User: I'm working with two proteins.
The target, a peptidyl-prolyl cis-trans isomerase: MKIIILCLLSFGVLSQLSKQTITHKVKIGVTIDNRKQGEITLGLFGNVVPRTVENFRALCTGEQAGKSYVGSPFHRIIPYFMIQGGDFTKGNGTGGESIYGKIFDDENLDLNHEVGCISMANAGPNTNGSQFFITTADTNWLNGKHVVFGRVIENMELVKKIESKGQQSGKPKAKVILSSCSVEVVSEDL
The starting binder, a nanobody: QVQLVESGGGSVQPGESLRLSCQASGRISDLLSFAWYRQAPGKQRELVARIFNAGVPQYGDSAWGRFTISRDNTRNTVYLQMTSLNVEDTAVYYCNGFRVKAMRGFSDDDYWGRGTQVTVSS

Folding the sequences together gives this model.
Amino acid sequence: MKIIILCLLSFGVLSQLSKQTITHKVKIGVTIDNRKQGEITLGLFGNVVPRTVENFRALCTGEQAGKSYVGSPFHRIIPYFMIQGGDFTKGNGTGGESIYGKIFDDENLDLNHEVGCISMANAGPNTNGSQFFITTADTNWLNGKHVVFGRVIENMELVKKIESKGQQSGKPKAKVILSSCSVEVVSEDL
Amino acid sequence: QVQLVESGGGSVQPGESLRLSCQASGRISDLLSFAWYRQAPGKQRELVARIFNAGVPQYGDSAWGRFTISRDNTRNTVYLQMTSLNVEDTAVYYCNGFRVKAMRGFSDDDYWGRGTQVTVSS
């Protein structure tokens, strides 16, 4: 009788998101109470969710007048859950818009949330605008409801520092600003 | 919808211990946290302890060092172990469940039990 040997092997569960091709690297600069903190590097999945990634890219560069993430806050921060930002019109969670119009459809819901992923905030099905969140804990109940479009590939420590400025209500205890955003297109397949 | 049913309240003497239980049912797999709050007569409801879905506890000032929150996921039960009770701990104790409802523009949901009375008197 074979008893459960596989349960004793500590093979790491292979991350679904770590297997995804990164098509864009995004560096987000952050200030906390007007002091520079460095950058978070995101890897985006432009092969899986090209429209969602293009929206993020264009809001990062600010190439369309009046549509830029730069200067927008991380307005909702809940420890042991996520950090949320991208409301560049209102700065309080009630605003934001996409480059395609006020909102756009859920492009692909097949990617599951993992710690350190970036995903689109919404107000129900097919209501993506510009707001996004980066997870700091397992959020599997969000799977199939939010478009995952990337992951943190460098400086998760800064994400954790931002998380520490949050509270249960989500209202940040410090002024946390996305102060710069730059994009590098990645040629990984040559 | 979430149902929360507290039990384990009662009358005890100062210095004694008491364990509260909160049985949770309904759609609970997407709750961010469970918590115990208390409300003494004439006071506002205050956080006693919270346990996040990942198992991390957080304690209010009144509970620090004396109370322990824990969760049994197989029984969907949240416990508050209270020790070294004193008269200031007399209150109705409420179980709370917290759901992050929307990621844009919606308020979060709090779910409350009916409460269980704890009375500490000599």
Where does the nanobody sit, and what holds it there?

Advisor: It covers a patch of the enzyme that mixes greasy and polar surface: I78, F81, F133 and W141 beside R76, Q84, N122 and Q168, with Y80 at one side. Everything here, poses and rankings alike, comes from computation; nothing has been measured.

In the starting model, CDR3 does most of the work. M103 is buried among the target's F81, M82, A121, F133 and H146, and its backbone hydrogen-bonds to Q84. R104 and G105 pair backbone to backbone with the target's N122 and G93, and D108 forms a salt bridge with R76. V100 lies against F81, and F98 against Q168. From CDR2, F52 and V56 both rest on Y80 while R50 reaches Q168. From CDR1, D30 and L32 meet W141, and L32 also touches F81. This design is our first reference.

User: The first candidate changes two CDR2 residues and one in CDR3: F52L, V56I and F98P. Would these mutations make the binder better?

Advisor: Probably not; it is predicted to be far worse, so the reference stays. F52 and V56 sit on the target's Y80 and F98 sits on Q168, but the candidate has no dependable pose, so the new contacts can't be read. One plausible factor is that F52L and F98P each remove an aromatic ring from the interface. The three mutations came together, so none can be blamed alone.

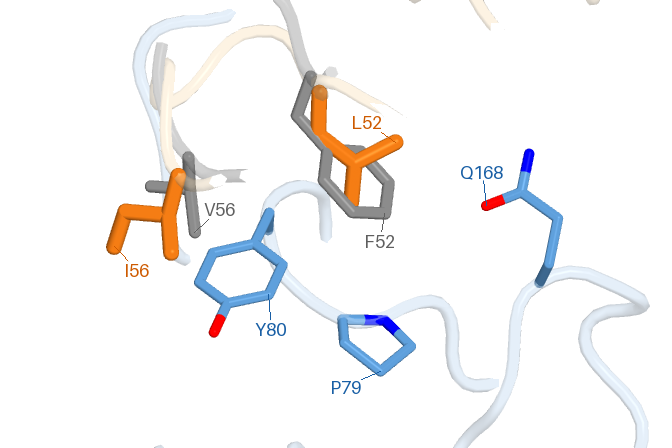
F52L and V56I near target residues P79, Y80 and Q168, with the old side chains gray, the new ones orange and the target blue; the variant is laid onto the earlier design's pose. The close-ups each come from a single predicted structure, whose polar contacts are dashed; the discussion ignores those that don't recur across predictions.

User: Next come L32N in CDR1 with R50S, F52W and N53Q in CDR2. How do you rate that set: helps, hurts, or neutral?

Advisor: Hurts, by prediction, and plainly; the reference is unchanged. W52 actually gains: beyond Y80 it now meets the target's I78, P79 and F81, and its side chain hydrogen-bonds to P79's backbone. Elsewhere the interface thins. N32 keeps W141 but loses F81, S50 hardly reaches Q168, and D30 lets go of W141. Q53, like N53, only grazes W141. Serine is much shorter than arginine, which may be why the Q168 contact fades. More contacts at one position evidently don't guarantee a better ranking.

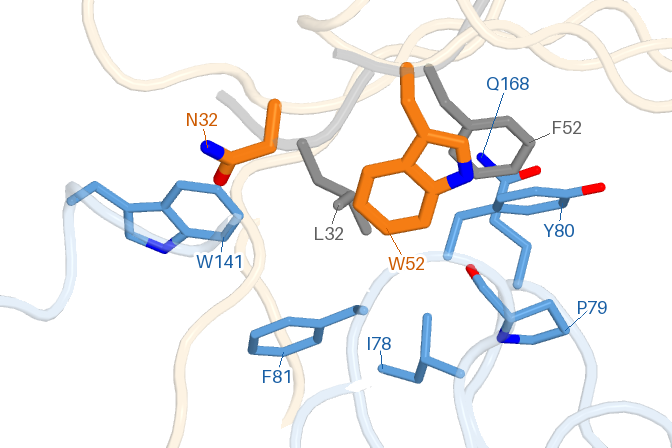
F52W and L32N near target residues I78, P79, Y80, F81, W141 and Q168.

User: I wonder if you could help me understand the effect of L32Y, F52S, F98G and G105Y, made together, on how well the binder recognises the target.

Advisor: Recognition is predicted to suffer badly, and the reference holds. No reliable pose emerges, so we only know what was at stake: L32 on F81 and W141, F52 on Y80, F98 on Q168, and G105's backbone pairing with the target's G93. Glycine has no side chain, so a bulky tyrosine at 105 could well crowd that close pairing. The lost rings at 52 and 98 may matter too.

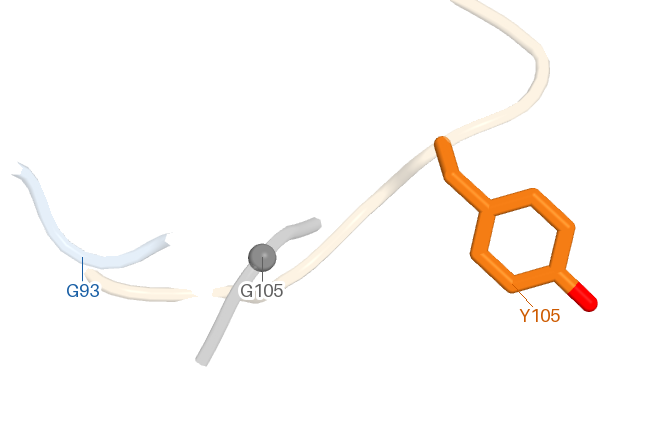
G105Y near target residue G93, with the variant laid onto the earlier design's pose.

User: Now a candidate confined to CDR3: F98I, R104Y and F106L. Does it bind the target more tightly than the reference does?

Advisor: No, less tightly, according to the prediction, though the drop is smaller than the last one. The reference stays. F106 has no steady target contact to lose. F98 lies on Q168, while R104 pairs with N122 through its backbone, touches N122 and Q131, and sends its side chain to T127's backbone. The candidate's pose is too uncertain to show what survives. Isoleucine is greasy but not aromatic, so it may be a poor stand-in for F98; the contacts can't separate that from R104Y.

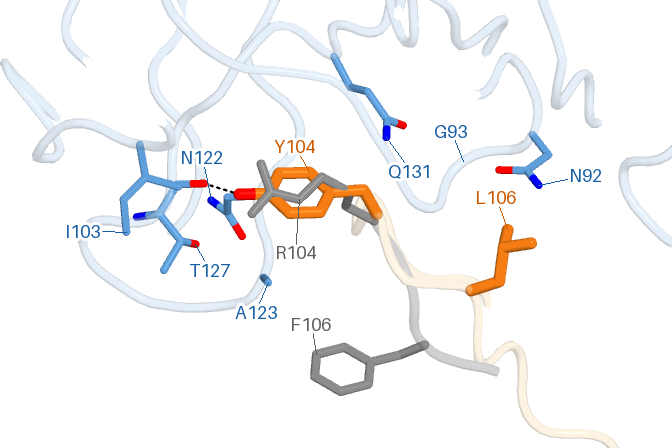
R104Y and F106L near target residues N92, G93, I103, N122, A123, T127 and Q131.

User: The next candidate spans all three loops: D30E, F52Y, M103N and R104T. Would it make the binder better?

Advisor: Probably, yes; it is predicted to be better, and all four mutations carry forward into a new reference. E30 stays on W141 and adds a salt bridge with the target's K145. Y52 keeps its place on Y80. N103 gives up M103's greasy contacts but retains the backbone hydrogen bond to Q84. T104 loses the bond to T127 yet keeps its backbone pairing with N122 and its contact with Q131, and adds A121.

The neighbours shift as well: K101's backbone now bonds to R76, and A102 settles against F133 and L142, while L32 leaves W141. Perhaps the smaller side chains at 103 and 104 let the loop settle closer, but no single mutation earns the credit.

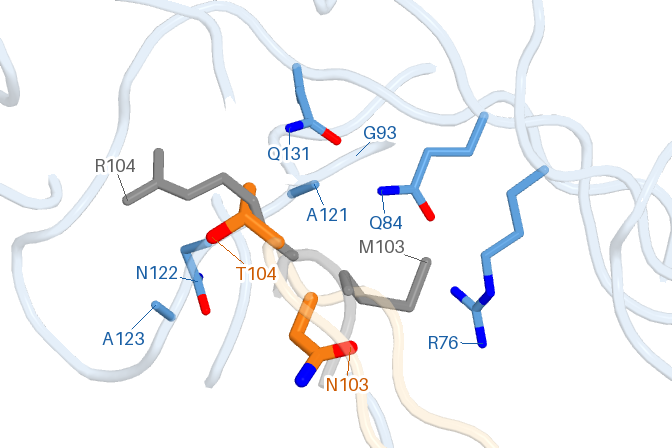
R104T and M103N near target residues R76, Q84, G93, A121, N122, A123 and Q131.

User: From that new reference, take L31F in CDR1 plus A102G and G105I in CDR3. Helps, hurts, or neutral?

Advisor: Hurts, and the predicted loss is large, so the reference stays. F31, like L31, finds no steady partner. G102 keeps the backbone pairing with N122 but gives up A102's contacts with F133, L142 and H146, along with a backbone bond to H146. I105 scarcely meets G93, and the pairing there is gone. E30 also loses K145. V100 does gain W141, through both its side chain and its backbone, but that doesn't rescue the candidate. Isoleucine's bulk in place of glycine is a likely problem at 105.

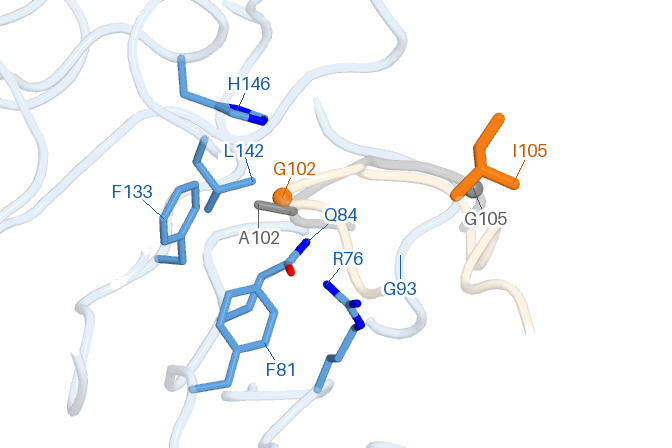
A102G and G105I near target residues R76, F81, Q84, G93, F133, L142 and H146.

User: What if L31F and A102G are kept, G105 is left alone, and V56F is added in CDR2? Help me understand how that affects recognition of the target.

Advisor: Recognition is predicted to improve, and L31F, V56F and A102G join the reference. F56 stays on Y80, where its ring probably offers a broader greasy surface than valine did. G102 drops A102's side-chain contacts but keeps its backbone bonds to N122 and H146. F31 just grazes W141, while L32 and N53 now rest on it and V100's backbone bonds to it.

There are costs: the salt bridges from E30 to K145 and from D108 to R76 both disappear. Since the previous candidate shared L31F and A102G, the contrast points to G105I as harmful, V56F as helpful, or both.

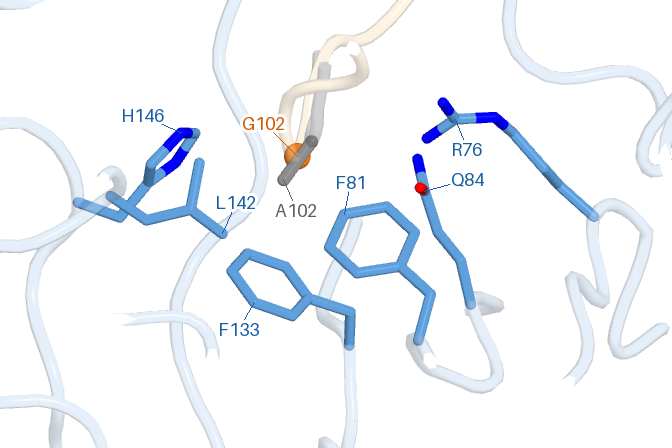
A102G near target residues R76, F81, Q84, F133, L142 and H146.

User: Next: S29A and L32Q in CDR1, with V100P in CDR3. Does this candidate bind more tightly than the reference?

Advisor: Yes, more tightly, by prediction, and all three mutations are carried forward. Q32 gives up F81 but stays on W141, and its side chain hydrogen-bonds to both P79's backbone and Q168. A polar amide plausibly suits that polar spot better than leucine. P100 keeps V100's contact with F81 and its backbone bond to W141, and now lies against W141 too. A29 merely brushes N140, much as S29 did.

Around them, S33 bonds to Q168, R50 returns to Q168 and R99 reaches W141, while N53 leaves it. The three mutations aren't separated, so the gain belongs to the set.

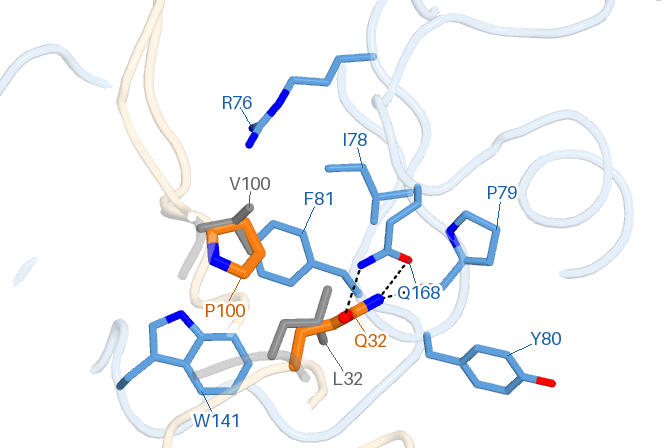
L32Q and V100P near target residues R76, I78, P79, Y80, F81, W141 and Q168.

User: The next one puts three CDR3 positions back to their starting residues: P100V, G102A and T104R. Would that be better?

Advisor: Probably not; it is predicted to be far worse, and the reference stays. At stake are P100's contacts with F81 and W141, G102's backbone pairing with N122, and T104's hold on A121, N122 and Q131. No trustworthy pose shows what replaces them. All three residues served in earlier references, so they aren't impossible here; perhaps arginine at 104 is simply too large for the loop as it now sits.

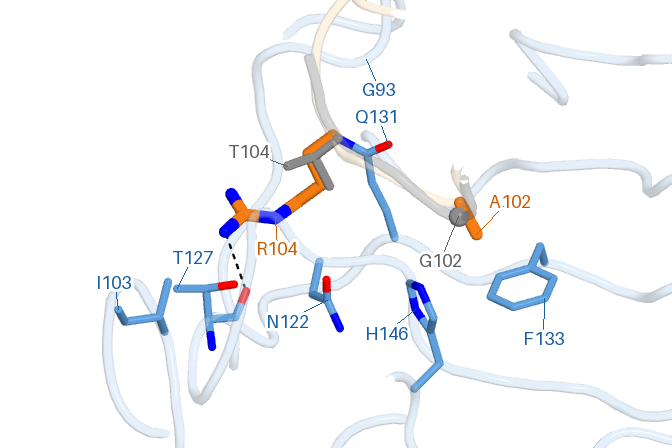
T104R and G102A near target residues G93, I103, N122, T127, Q131, F133 and H146.

User: How do you rate Q32T, R99I, P100R and G102Q together: helps, hurts, or neutral?

Advisor: Hurts, with a large predicted drop; the reference is kept. The candidate gives no clear pose. It disturbs Q32's bonds to P79 and Q168, R99's contact with W141, P100's place on F81 and W141, and G102's pairing with N122. Swapping proline for a charged arginine beside two aromatic residues is one likely fault, though four mutations at once leave the cause open.

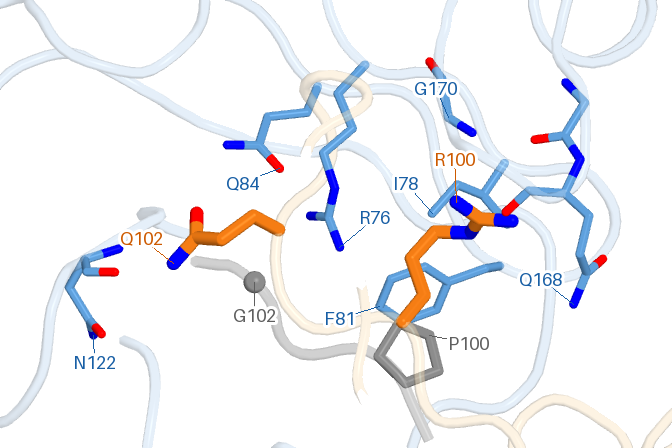
G102Q and P100R near target residues R76, I78, F81, Q84, N122, Q167, Q168 and G170, with the variant laid onto the earlier design's pose.

User: I'd like to understand F31W, R50Q, P100T and K101L. What do they do to recognition?

Advisor: Recognition is predicted to suffer severely, so the reference remains. F31 only grazes W141, and K101 holds R76 through its backbone, so neither side chain has an obvious contact to lose. R50 on Q168 and P100 on F81 and W141 are more exposed to harm. Threonine is more polar than proline and may suit those aromatic neighbours less well. The pose is too unsure to confirm it.

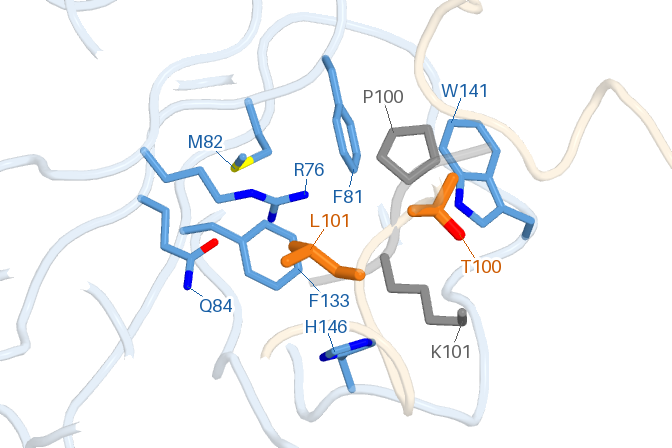
P100T and K101L near target residues R76, F81, M82, Q84, F133, W141 and H146.

User: Then N53H, F98Q and G102H. Does that candidate bind more tightly than the reference?

Advisor: No, far less tightly, the prediction says, and the reference stands. N53 has only a passing contact with D138. F98, however, now rests on both I78 and Q168, and G102 pairs with N122. Glutamine replaces F98's ring with a polar chain, a doubtful match for greasy I78. Histidine also adds bulk at 102, but without a convincing pose the two can't be told apart.

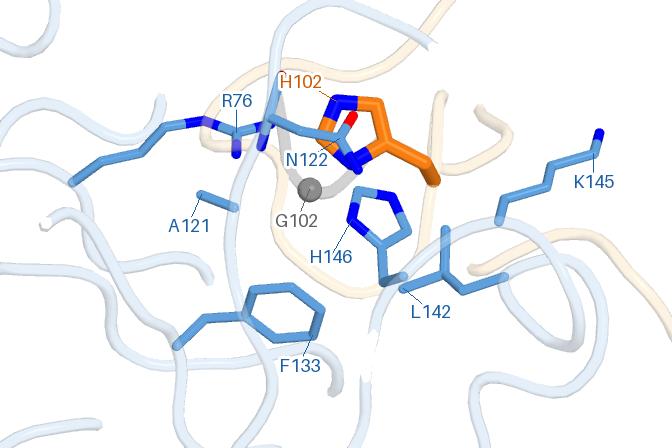
G102H near target residues R76, A121, N122, F133, L142, K145 and H146, with the variant laid onto the earlier design's pose.

User: What about Q32M, R99V and D109W? Would they make the binder better?

Advisor: Probably not; it looks far worse in the predictions, and the reference is unchanged. Here the contacts are readable. M32 gains I78 and F81 and keeps W141, but loses the hydrogen bonds to P79's backbone and Q168. S33 loses Q168 as well, and V99 hardly meets W141. D109, which holds R76 in a salt bridge in the reference, becomes a tryptophan with no steady contact. Losing the negative charge opposite R76 is a likely part of the damage.

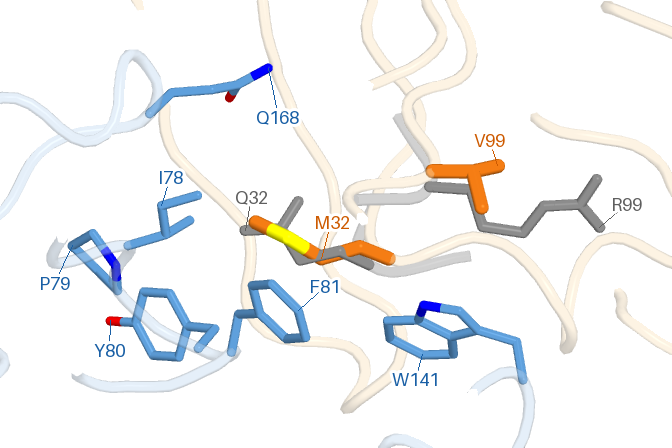
Q32M and R99V near target residues I78, P79, Y80, F81, W141 and Q168.

User: And R50H, Y52W, G105P and D109N: helps, hurts, or neutral?

Advisor: Hurts, again by a large predicted margin; the reference stays. The mutations touch R50 on Q168, Y52 on Y80, G105's pairing with G93 and D109's salt bridge with R76, and no firm pose remains. Asparagine is close to aspartate in size but neutral, so it can't form that salt bridge. The other three may contribute just as much.

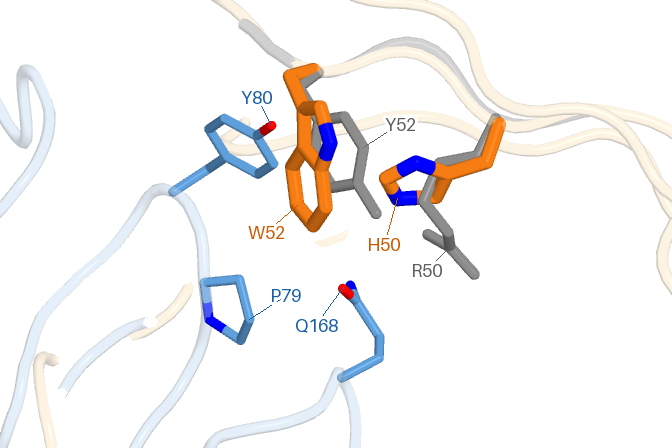
Y52W and R50H near target residues P79, Y80 and Q168, with the variant laid onto the earlier design's pose.

User: Help me with Y52M, N53Q and F98I. How do they affect recognition?

Advisor: Recognition is expected to be far poorer, and the reference holds. N53 makes only slight contact with D138, so the larger stakes are Y52 on Y80 and F98 on I78 and Q168. Both replacements are greasy but lack a ring, which suggests that greasiness alone doesn't suffice there. The pose is too uncertain to show more.

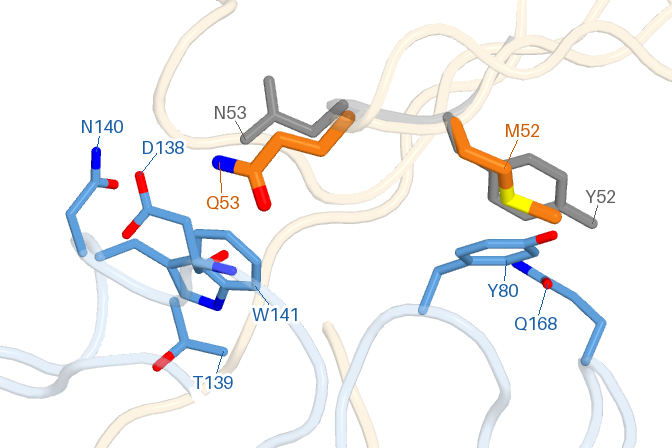
Y52M and N53Q near target residues Y80, D138, T139, N140, W141 and Q168, with the variant laid onto the earlier design's pose.

User: Now Q32E, R50V and T104N. Is this candidate a tighter binder than the reference?

Advisor: No, much less tight, by prediction, so the reference is kept. Q32 bonds to P79's backbone and Q168, R50 lies on Q168, and T104 touches A121, N122 and Q131 while pairing with N122. None of this can be traced in the candidate, whose pose is unsettled. Glutamate brings a negative charge where a neutral amide sat, which may disfavour the contacts at 32. Why threonine should beat asparagine at 104 isn't clear from the contacts.

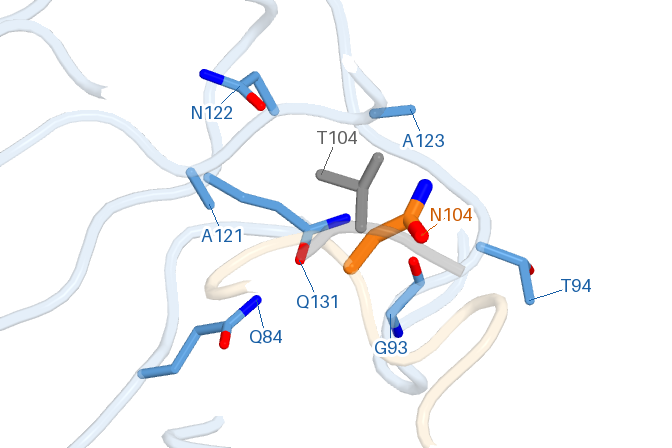
T104N near target residues Q84, G93, T94, A121, N122, A123 and Q131.

User: So which design comes out on top, and what separates it from the start?

Advisor: The reference built up through S29A, L32Q and V100P is the overall best, and it is predicted to be far better than the start. It also carries D30E, L31F, F52Y, V56F, A102G, M103N and R104T.
The best design: QVQLVESGGGSVQPGESLRLSCQASGRIAEFQSFAWYRQAPGKQRELVARIYNAGFPQYGDSAWGRFTISRDNTRNTVYLQMTSLNVEDTAVYYCNGFRPKGNTGFSDDDYWGRGTQVTVSS

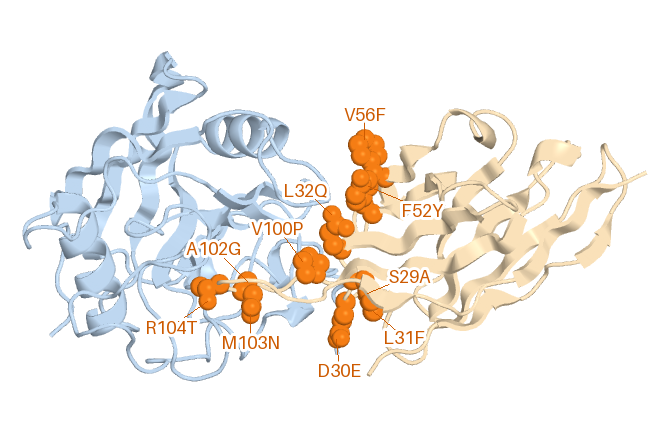
The whole final complex, with the target pale blue, the binder pale orange and the side chains that differ from the start shown as orange spheres.

User: What does this target want from a binder, then?

Advisor: The predictions favor a CDR3 that lies close along the target, held largely by its backbone. Residues 101 to 105 bond to R76, N122, Q84, N122 and G93 in turn. Keep glycine at 105: tyrosine, isoleucine and proline all appear in losing candidates. Glycine at 102 and the small threonine at 104 also look best in the final loop, though alanine and arginine served there earlier.

Around that core, position 109 wants a negative charge for R76. Position 98 wants phenylalanine, since every replacement tried sits in a losing set. Proline at 100 suits F81 and W141. In CDR2, aromatic residues at 52 and 56 suit Y80, with tyrosine favored at 52; tryptophan there never appears in a winning set. Arginine at 50 is best kept for Q168. In CDR1, glutamine at 32 serves P79's backbone, Q168 and W141 together, and shorter, charged or purely greasy replacements all come with losses.

What to avoid is bulk at the loop's glycines, loss of the rings at 52 and 98, and loss of the charge facing R76. Most of these mutations were tested in groups, so treat each rule as a well-supported guess, not an isolated effect.